Nanobody variants against a GNAT family N-acetyltransferase

Target, a GNAT family N-acetyltransferase: METHRNESEPLIDVAALSADTRYRLVRFRGHGTEPLDEQEFRAEAGRFFPAIDLDDPEQVHWADHPWEWPAWRPGEA

Starting nanobody, numbered sequentially along the chain: QLQLVESGGGLVQAGGSMRLSCAASRNIYLLYMGWHRQAPGKQRELVAKIEEFDKYYADSVKGRFTISRDNTKNTVYLQMNSLKVEDTAVYYCAADDFRYKEEYWGQGTQVTVSS

Folding the sequences together gives this model.
Amino acid sequence: METHRNESEPLIDVAALSADTRYRLVRFRGHGTEPLDEQEFRAEAGRFFPAIDLDDPEQVHWADHPWEWPAWRPGEA
Amino acid sequence: QLQLVESGGGLVQAGGSMRLSCAASRNIYLLYMGWHRQAPGKQRELVAKIEEFDKYYADSVKGRFTISRDNTKNTVYLQMNSLKVEDTAVYYCAADDFRYKEEYWGQGTQVTVSS
Repeated sequence: METHRNESEPLIDVAALSADTRYRLVRFRGHGTEPLDEQEFRAEAGRFFPAIDLDDPEQVHWADHPWEWPAWRPGEA
Repeated sequence: QLQLVESGGGLVQAGGSMRLSCAASRNIYLLYMGWHRQAPGKQRELVAKIEEFDKYYADSVKGRFTISRDNTKNTVYLQMNSLKVEDTAVYYCAADDFRYKEEYWGQGTQVTVSS
């Protein structure tokens, strides 16, 4: 049964994907907002929240496209 | 370079409403954008700012002003309601880039609130 729970706040919010940059904006509760690629995201999330479960939607909220980053790479045709 | 172009200012009677717009010359996704104002003889003060997750308002405008953004139009808005004579100022759009820590300013638009 689904319960409407607006009281708990995720530890991490990841903003919607944008094709204009290789980064996603990530807000870490208590630490601020940073533009990160996936590798930096994993590193910073683990640093700020060592016990976090990054696959738990109550701890990490994705505005869209979980675990996707723009496919932009310099020099790749 | 980032260019910011304000529009929407002018003369309005106290109690009235006005909407300011700030169009950016590129995608605003990584930008922390906002509005400052400067009344004659006063220092420039922050009015409101917005980024992808959060909004901030100065105490003097809370409940009366609403900041919003439209990423598809690269534009930030300031809806000003219940205007007071003390809101009279030049309003400046400003942007900070999260990654490169660069600050950009528009040319300003005059808002005059008459009684």

All structures and all differences in binding described here come from computation, not from experiment.

1. F98V is expected to make a weaker binder than the starting nanobody, which serves as the template. In CDR3 of the binder, Phe98 rests against the target's strand residues Leu25, Thr33 and Pro35. The valine mutant cannot be placed reliably on the target, so its contacts are unknown. A short, branched side chain probably cannot cover the surface that the ring does. Phe98 stays.

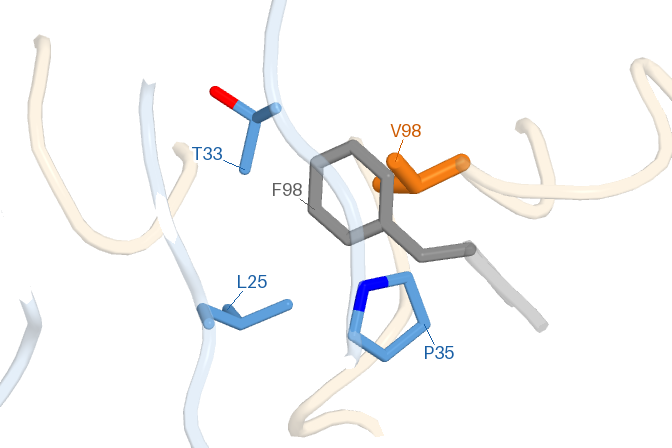
F98V beside target Leu25, Thr33 and Pro35, with the old side chain in gray, the new one in orange and target residues in blue. Each close-up shows one of several predicted models, with close polar atoms joined by dashes; only those that persist from model to model count as bonds in the text.

2. With F53I and R99W, the prediction is a weaker binder, and the template is retained. The binder's Phe53, in CDR2, lies across target Asp13, Val14, Ala15, Leu25, Val26, Arg27 and Thr33. Its Arg99, in CDR3, hydrogen bonds to target Tyr23 and the Pro35 backbone and forms a salt bridge with Glu40. The mutant gives no dependable model of the complex, and the loss cannot be divided between the two changes.

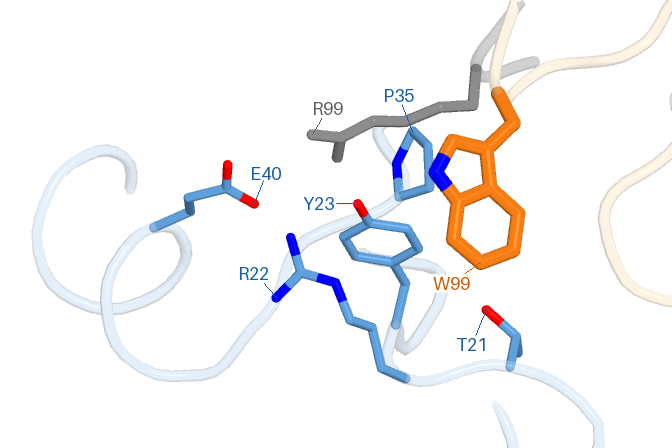
R99W laid onto the template's pose, with target Thr21, Arg22, Tyr23, Pro35 and Glu40.

3. The R99K mutant is expected to bind about as well as the template and is not adopted. Lysine still touches and hydrogen bonds to target Tyr23, but gives up arginine's contacts with target Pro35 and Glu40. The close approach to the like-charged target Arg22 also disappears. These effects may offset one another, or the lost interactions may simply contribute little.

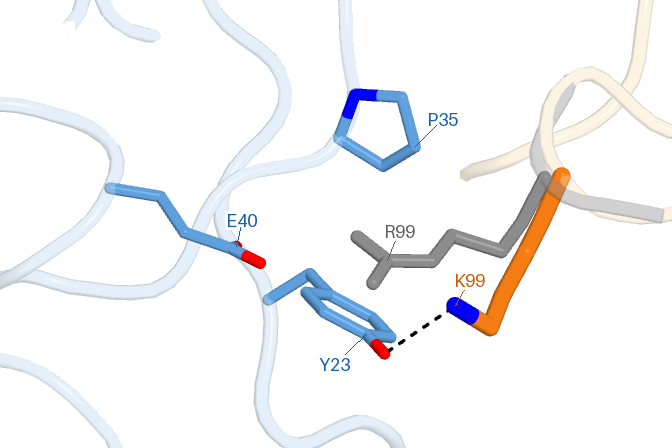
R99K with target Tyr23, Pro35 and Glu40.

4. L31F leaves predicted binding essentially unchanged. Binder position 31 lies in CDR1, next to residues that meet the target, but neither leucine nor phenylalanine makes a lasting contact there. Exchanging one hydrophobic side chain for a larger one appears to be tolerated without adding to the interface. The template keeps Leu31.

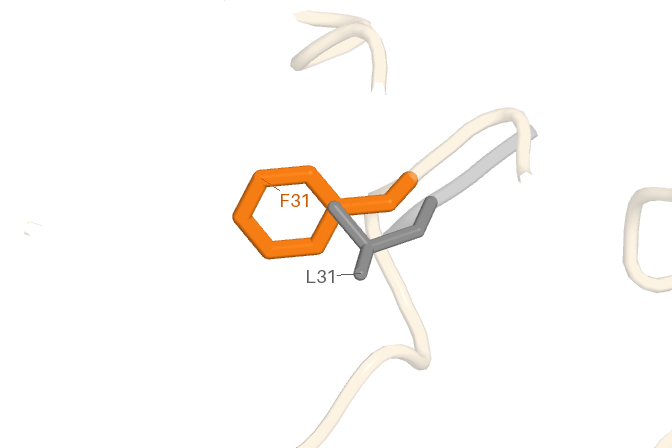
L31F, with no target residue near enough to be drawn.

5. A binder of similar strength is expected from D54E. In CDR2, Asp54 forms a salt bridge with Arg27 on a target strand, and glutamate makes the same pairing. The flexible side chains presumably absorb the extra methylene group while keeping their charges together. The change is not carried forward.

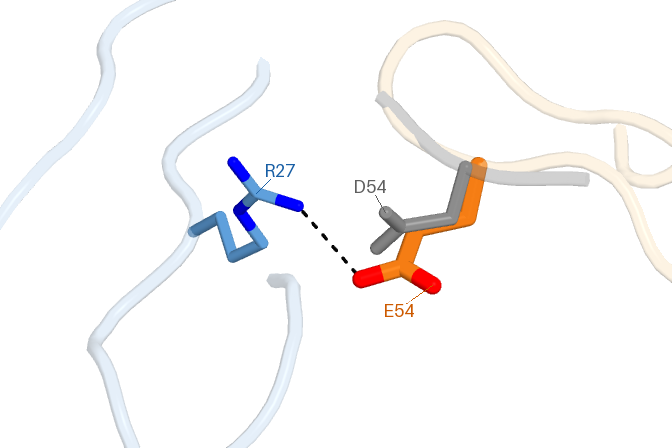
D54E with target Arg27.

6. E51S together with R99F is expected to give a weaker binder, so neither is kept. In the template, Glu51 of CDR2 only grazes target Thr33, whereas Arg99 makes polar contacts with target Tyr23, Pro35 and Glu40. A phenylalanine side chain can supply neither those hydrogen bonds nor the salt bridge. However, the mutant's position on the target is uncertain, and either change or their combination could be responsible.

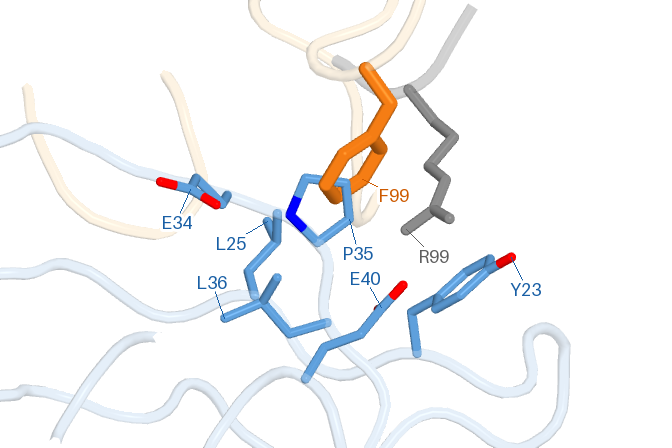
R99F superimposed on the template's pose, with target Tyr23, Leu25, Glu34, Pro35, Leu36 and Glu40.

7. The mutant carrying N27D and R99Q is predicted to be a weaker binder and is set aside. The binder's Asn27, in CDR1, touches and hydrogen bonds to the target loop residue Asp20. Aspartate would bring a negative charge next to that carboxylate, while glutamine at 99 would remove the charge that pairs with target Glu40. Both are plausible costs, but there is no trustworthy bound structure in which to check them.

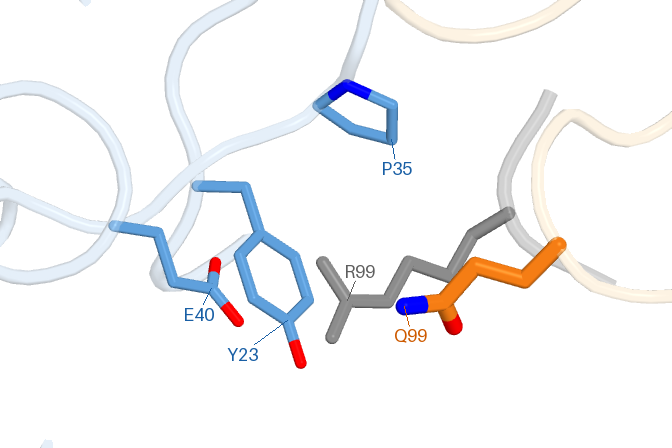
R99Q laid onto the template's pose, with target Tyr23, Pro35 and Glu40.

8. Combining Y29F with L30N gives what is expected to be a weaker binder, and the template stands. The binder's Tyr29, in CDR1, nestles among target Ala15, Ser18, Thr21, Arg24 and Leu25 and hydrogen bonds to the backbone of Ala16 and Leu25. Its neighbor Leu30 touches target Leu25. The changes remove the tyrosine hydroxyl and make the adjacent side chain polar. Either could matter, and the modelling does not settle on a bound arrangement.

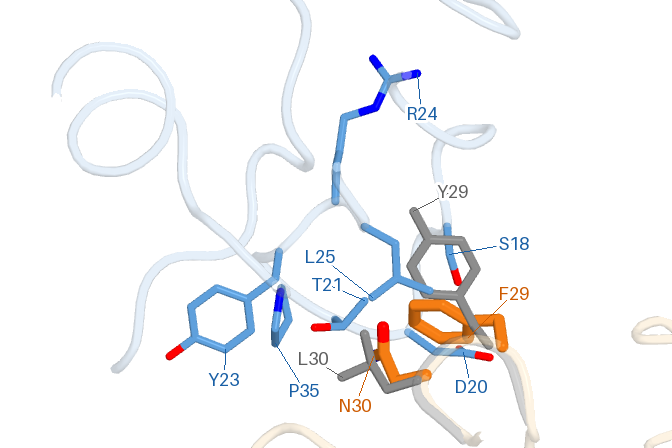
Y29F and L30N overlaid on the template's pose, with target Ser18, Asp20, Thr21, Tyr23, Arg24, Leu25 and Pro35.

9. Y29D alone is expected to yield a weaker binder. No reliable complex emerges, but this single change shows that the prediction is sensitive to binder position 29. Aspartate is probably too short to span the space between the target loop and Leu25 as tyrosine does, and its charge would be costly to shield from water. Tyr29 is retained.

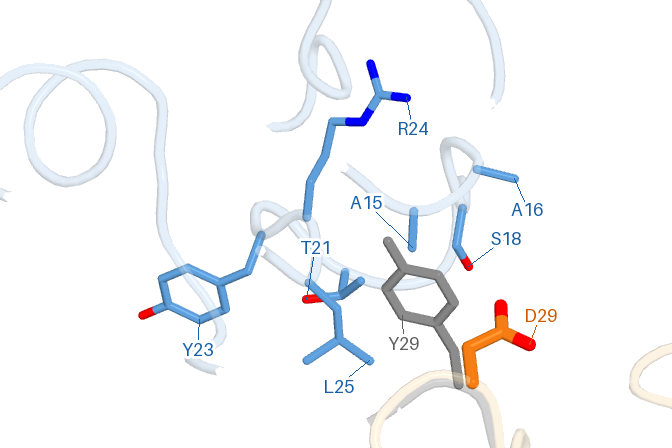
Y29D laid onto the template's pose, with target Ala15, Ala16, Ser18, Thr21, Tyr23, Arg24 and Leu25.

10. For F98S with R99L, a weaker binder is predicted, and both changes are dropped. Together they strip CDR3 of the ring that covers target Leu25, Thr33 and Pro35 and of the polar group that reaches target Tyr23 and Glu40. How this mutant would sit on the target is unresolved. The outcome agrees with that of F98V, although a contribution from Leu99 cannot be excluded.

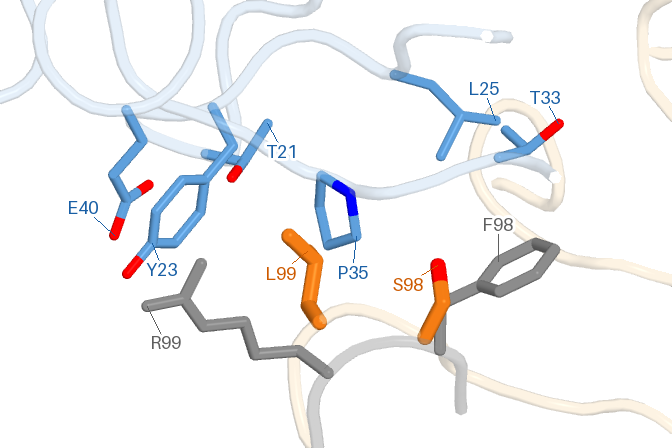
F98S and R99L with target Thr21, Tyr23, Leu25, Thr33, Pro35 and Glu40.

11. N27F and Y29V are expected to make the nanobody a weaker binder, leaving the template as it is. Neither new side chain can form the hydrogen bonds that run from binder Asn27 to target Asp20 and from binder Tyr29 to the target backbone. Valine also offers much less surface than tyrosine. These explanations rest on the template's contacts, since the mutant has no well-defined placement.

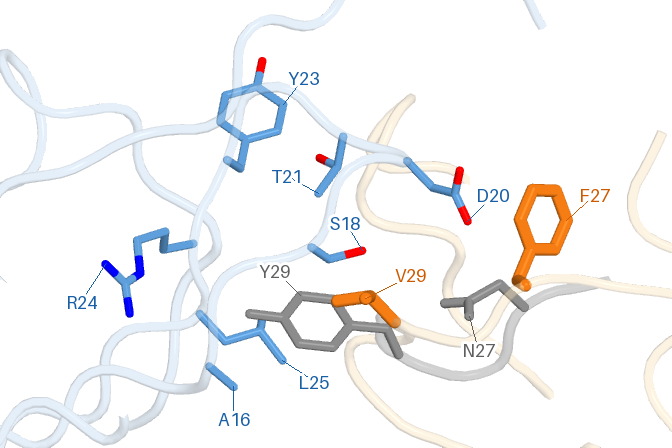
N27F and Y29V with target Ala16, Ser18, Asp20, Thr21, Tyr23, Arg24 and Leu25.

12. With Y32E and D96Y, the nanobody is expected to be a stronger binder, and this mutant becomes the template. Neither position 32 in CDR1 nor position 96 in CDR3 holds a steady contact with the target, before or after. Elsewhere, binder Leu30 gains a contact with target Pro35. The changes may act indirectly by adjusting how the binding loops sit, but the contacts do not establish a mechanism or show which change matters.

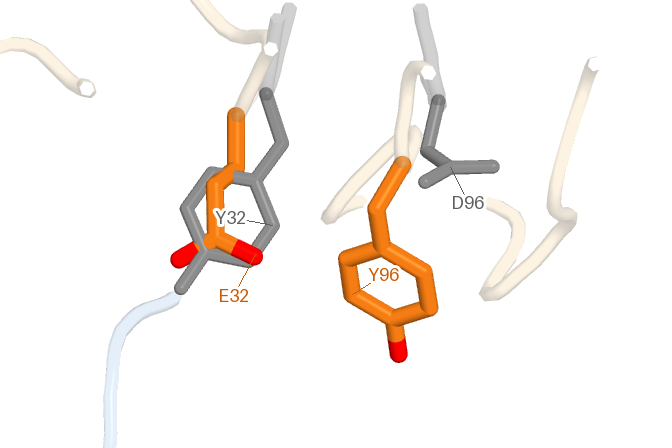
Y32E and D96Y, with no target residue close enough to appear.

13. Y29H paired with D54E is predicted to be a weaker binder than the new template and is not kept. In this template, binder Tyr29 touches target Ser18 and hydrogen bonds to the Ala16 backbone. Histidine preserves the Ser18 contact but loses the bond. Binder Glu54 maintains the salt bridge to target Arg27, and binder Leu30 picks up target Tyr23. Because D54E is neutral on the starting template, Y29H is the likelier cause.

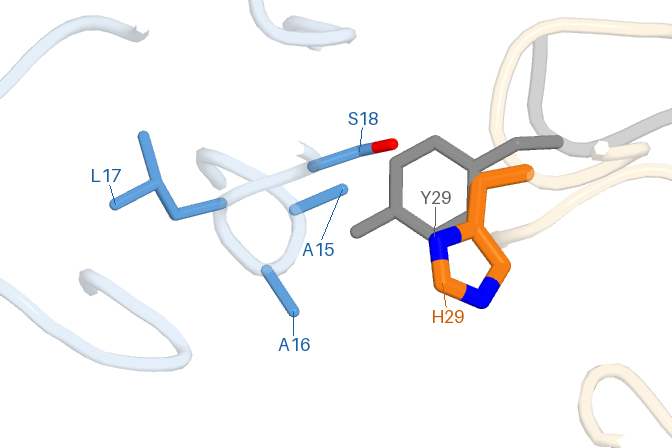
Y29H with target Ala15, Ala16, Leu17 and Ser18.

14. A stronger binder is expected from E51D, which joins Y32E and D96Y in the template. The binder's Glu51 only brushes target Leu25 and Thr33, and the shorter aspartate has no persistent target contact. Drawing a carboxylate back from this largely nonpolar patch may be favorable, although that is an inference and no new contact accounts for the gain.

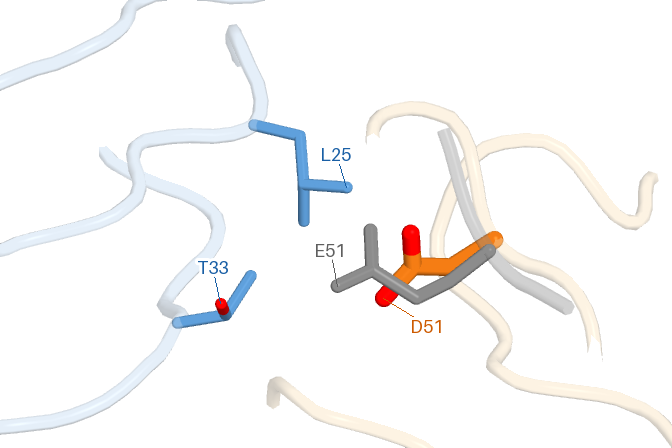
E51D with target Leu25 and Thr33.

15. The mutant with Y29V and F53V is expected to be a far weaker binder and is discarded. In the template, Tyr29 hydrogen bonds to the backbone of target Ala16 and Leu25, while Phe53 spreads over target residues Asp13 to Ala15, Leu25 to Arg27, and Thr33. With valine at both positions, the binder finds no convincing fit. Losing both rings probably removes much of the interface, though their separate shares are unknown.

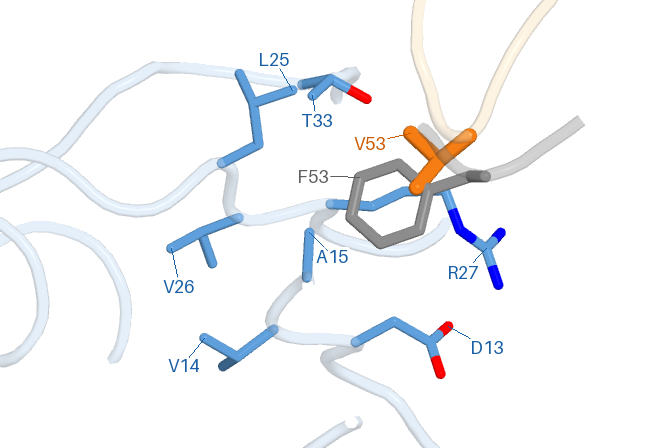
F53V with target Asp13, Val14, Ala15, Leu25, Val26, Arg27 and Thr33.

16. L30Q with D54W gives a much weaker binder in the prediction, and the template is unchanged. The binder's Leu30 contacts target Thr21, Tyr23 and Pro35, of which glutamine keeps only Pro35. Tryptophan at 54 lies against target Arg27 but cannot replace the salt bridge, and binder Phe53 loses its contact with target Val14. Reduced nonpolar contact, the missing charge pair and a disturbed Phe53 could all contribute.

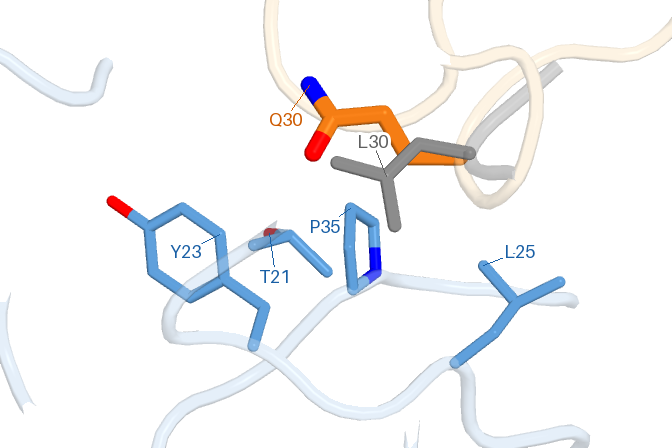
L30Q with target Thr21, Tyr23, Leu25 and Pro35.

17. L31F and R99K together are expected to produce a stronger binder, and both enter the template. Binder position 31 still has no stable target contact. Lys99 keeps the hydrogen bond to target Tyr23 and lies against Tyr23 and Pro35. It loses arginine's bonds to target Glu40 and the Pro35 backbone, but also avoids the like charge of target Arg22. Each change is neutral alone on the starting template, so the gain may depend on their pairing or on the changes adopted since.

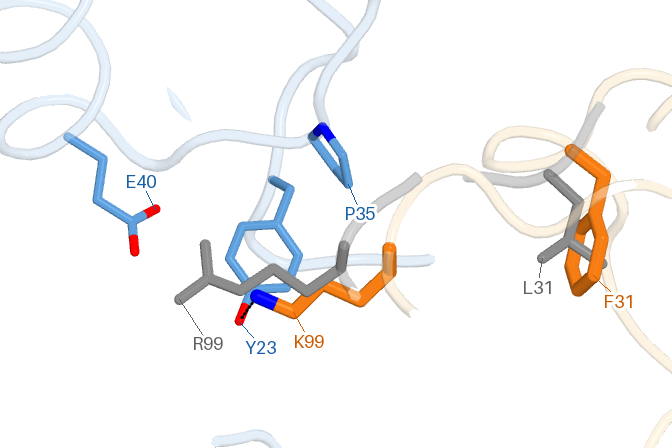
R99K and L31F with target Tyr23, Pro35 and Glu40.

18. K99F is predicted to be neither a stronger nor a weaker binder, and Lys99 stays. Phenylalanine keeps the contacts with target Tyr23 and Pro35 without the hydrogen bond, while binder Tyr29 loses touch with target Arg24. On this template, covering Tyr23 and Pro35 appears sufficient, with no need for a positive charge. The loss in mutant 6 therefore need not come from phenylalanine itself.

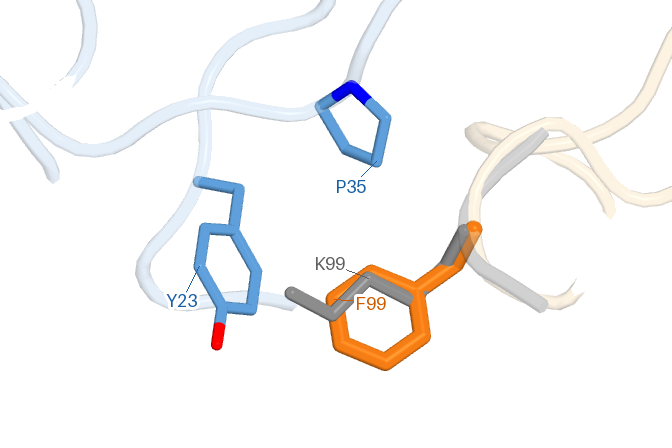
K99F with target Tyr23 and Pro35.

19. K55W combined with F98T is expected to give a far weaker binder, and neither change is adopted. Binder position 55, in CDR2, makes no sustained target contact as lysine or tryptophan. The binder's Phe98 sits against target Leu25 and Thr33, whereas threonine only skims Leu25 and Pro35. Binder Tyr29 also loses its contact with target Arg24. Given the result for F98V, the missing ring is the likelier cause, although K55W is not tested alone.

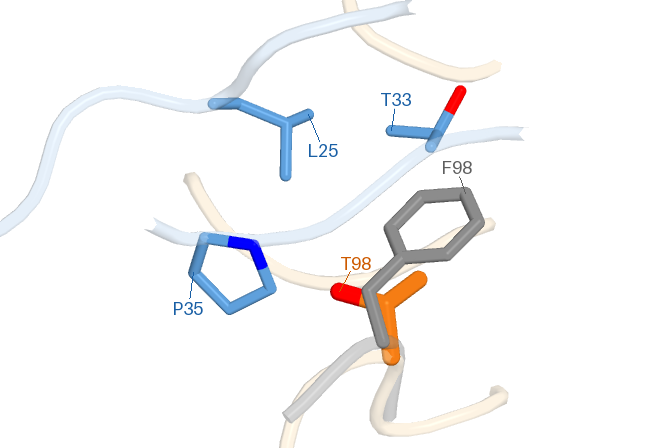
F98T with target Leu25, Thr33 and Pro35.

The best design is mutant 17, which differs from the start by L31F, Y32E, E51D, D96Y and R99K. It is expected to be a far stronger binder than the starting nanobody, and its interface is modelled with moderate confidence.

Final sequence: QLQLVESGGGLVQAGGSMRLSCAASRNIYLFEMGWHRQAPGKQRELVAKIDEFDKYYADSVKGRFTISRDNTKNTVYLQMNSLKVEDTAVYYCAAYDFKYKEEYWGQGTQVTVSS

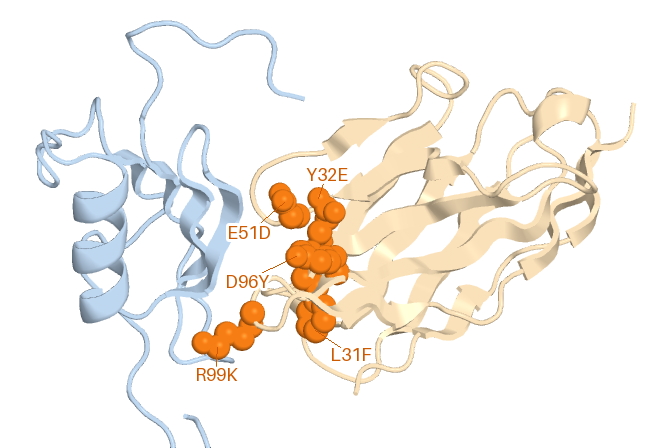
The whole final complex, with the target in pale blue, the binder in pale orange and the side chains that differ from the start as orange spheres.

Against this target, the predictions favor an aromatic side chain from each CDR, gathered around target Leu25. The binder's Tyr29 fits between a target loop and strand and hydrogen bonds to the backbone of Ala16 and Leu25. Binder Phe53 covers the surface from target Asp13 to Ala15 and Leu25 to Arg27, and binder Phe98 lies on target Leu25 and Thr33. Single changes support the importance of positions 29 and 98, whereas the case for Phe53 rests on its broad contacts and on double mutants.

Around these rings, the favored binder has Asn27 to hydrogen bond with target Asp20, a nonpolar Leu30 near target Pro35, and an acidic residue at 54 to pair with target Arg27. Binder position 99 is more permissive, with lysine and phenylalanine serving about equally against target Tyr23 and Pro35 in the final background. The predictions also prefer aspartate to glutamate at binder position 51, and favor Glu32 with Tyr96 and Phe31 with Lys99, although of these residues only Lys99 steadily contacts the target.

The changes to avoid, according to the predictions, are chiefly smaller side chains at binder positions 29, 53 and 98. On the less direct evidence of paired changes, they also include a polar residue at 30, an acidic or bulky nonpolar residue at 27, and loss of the negative charge at 54.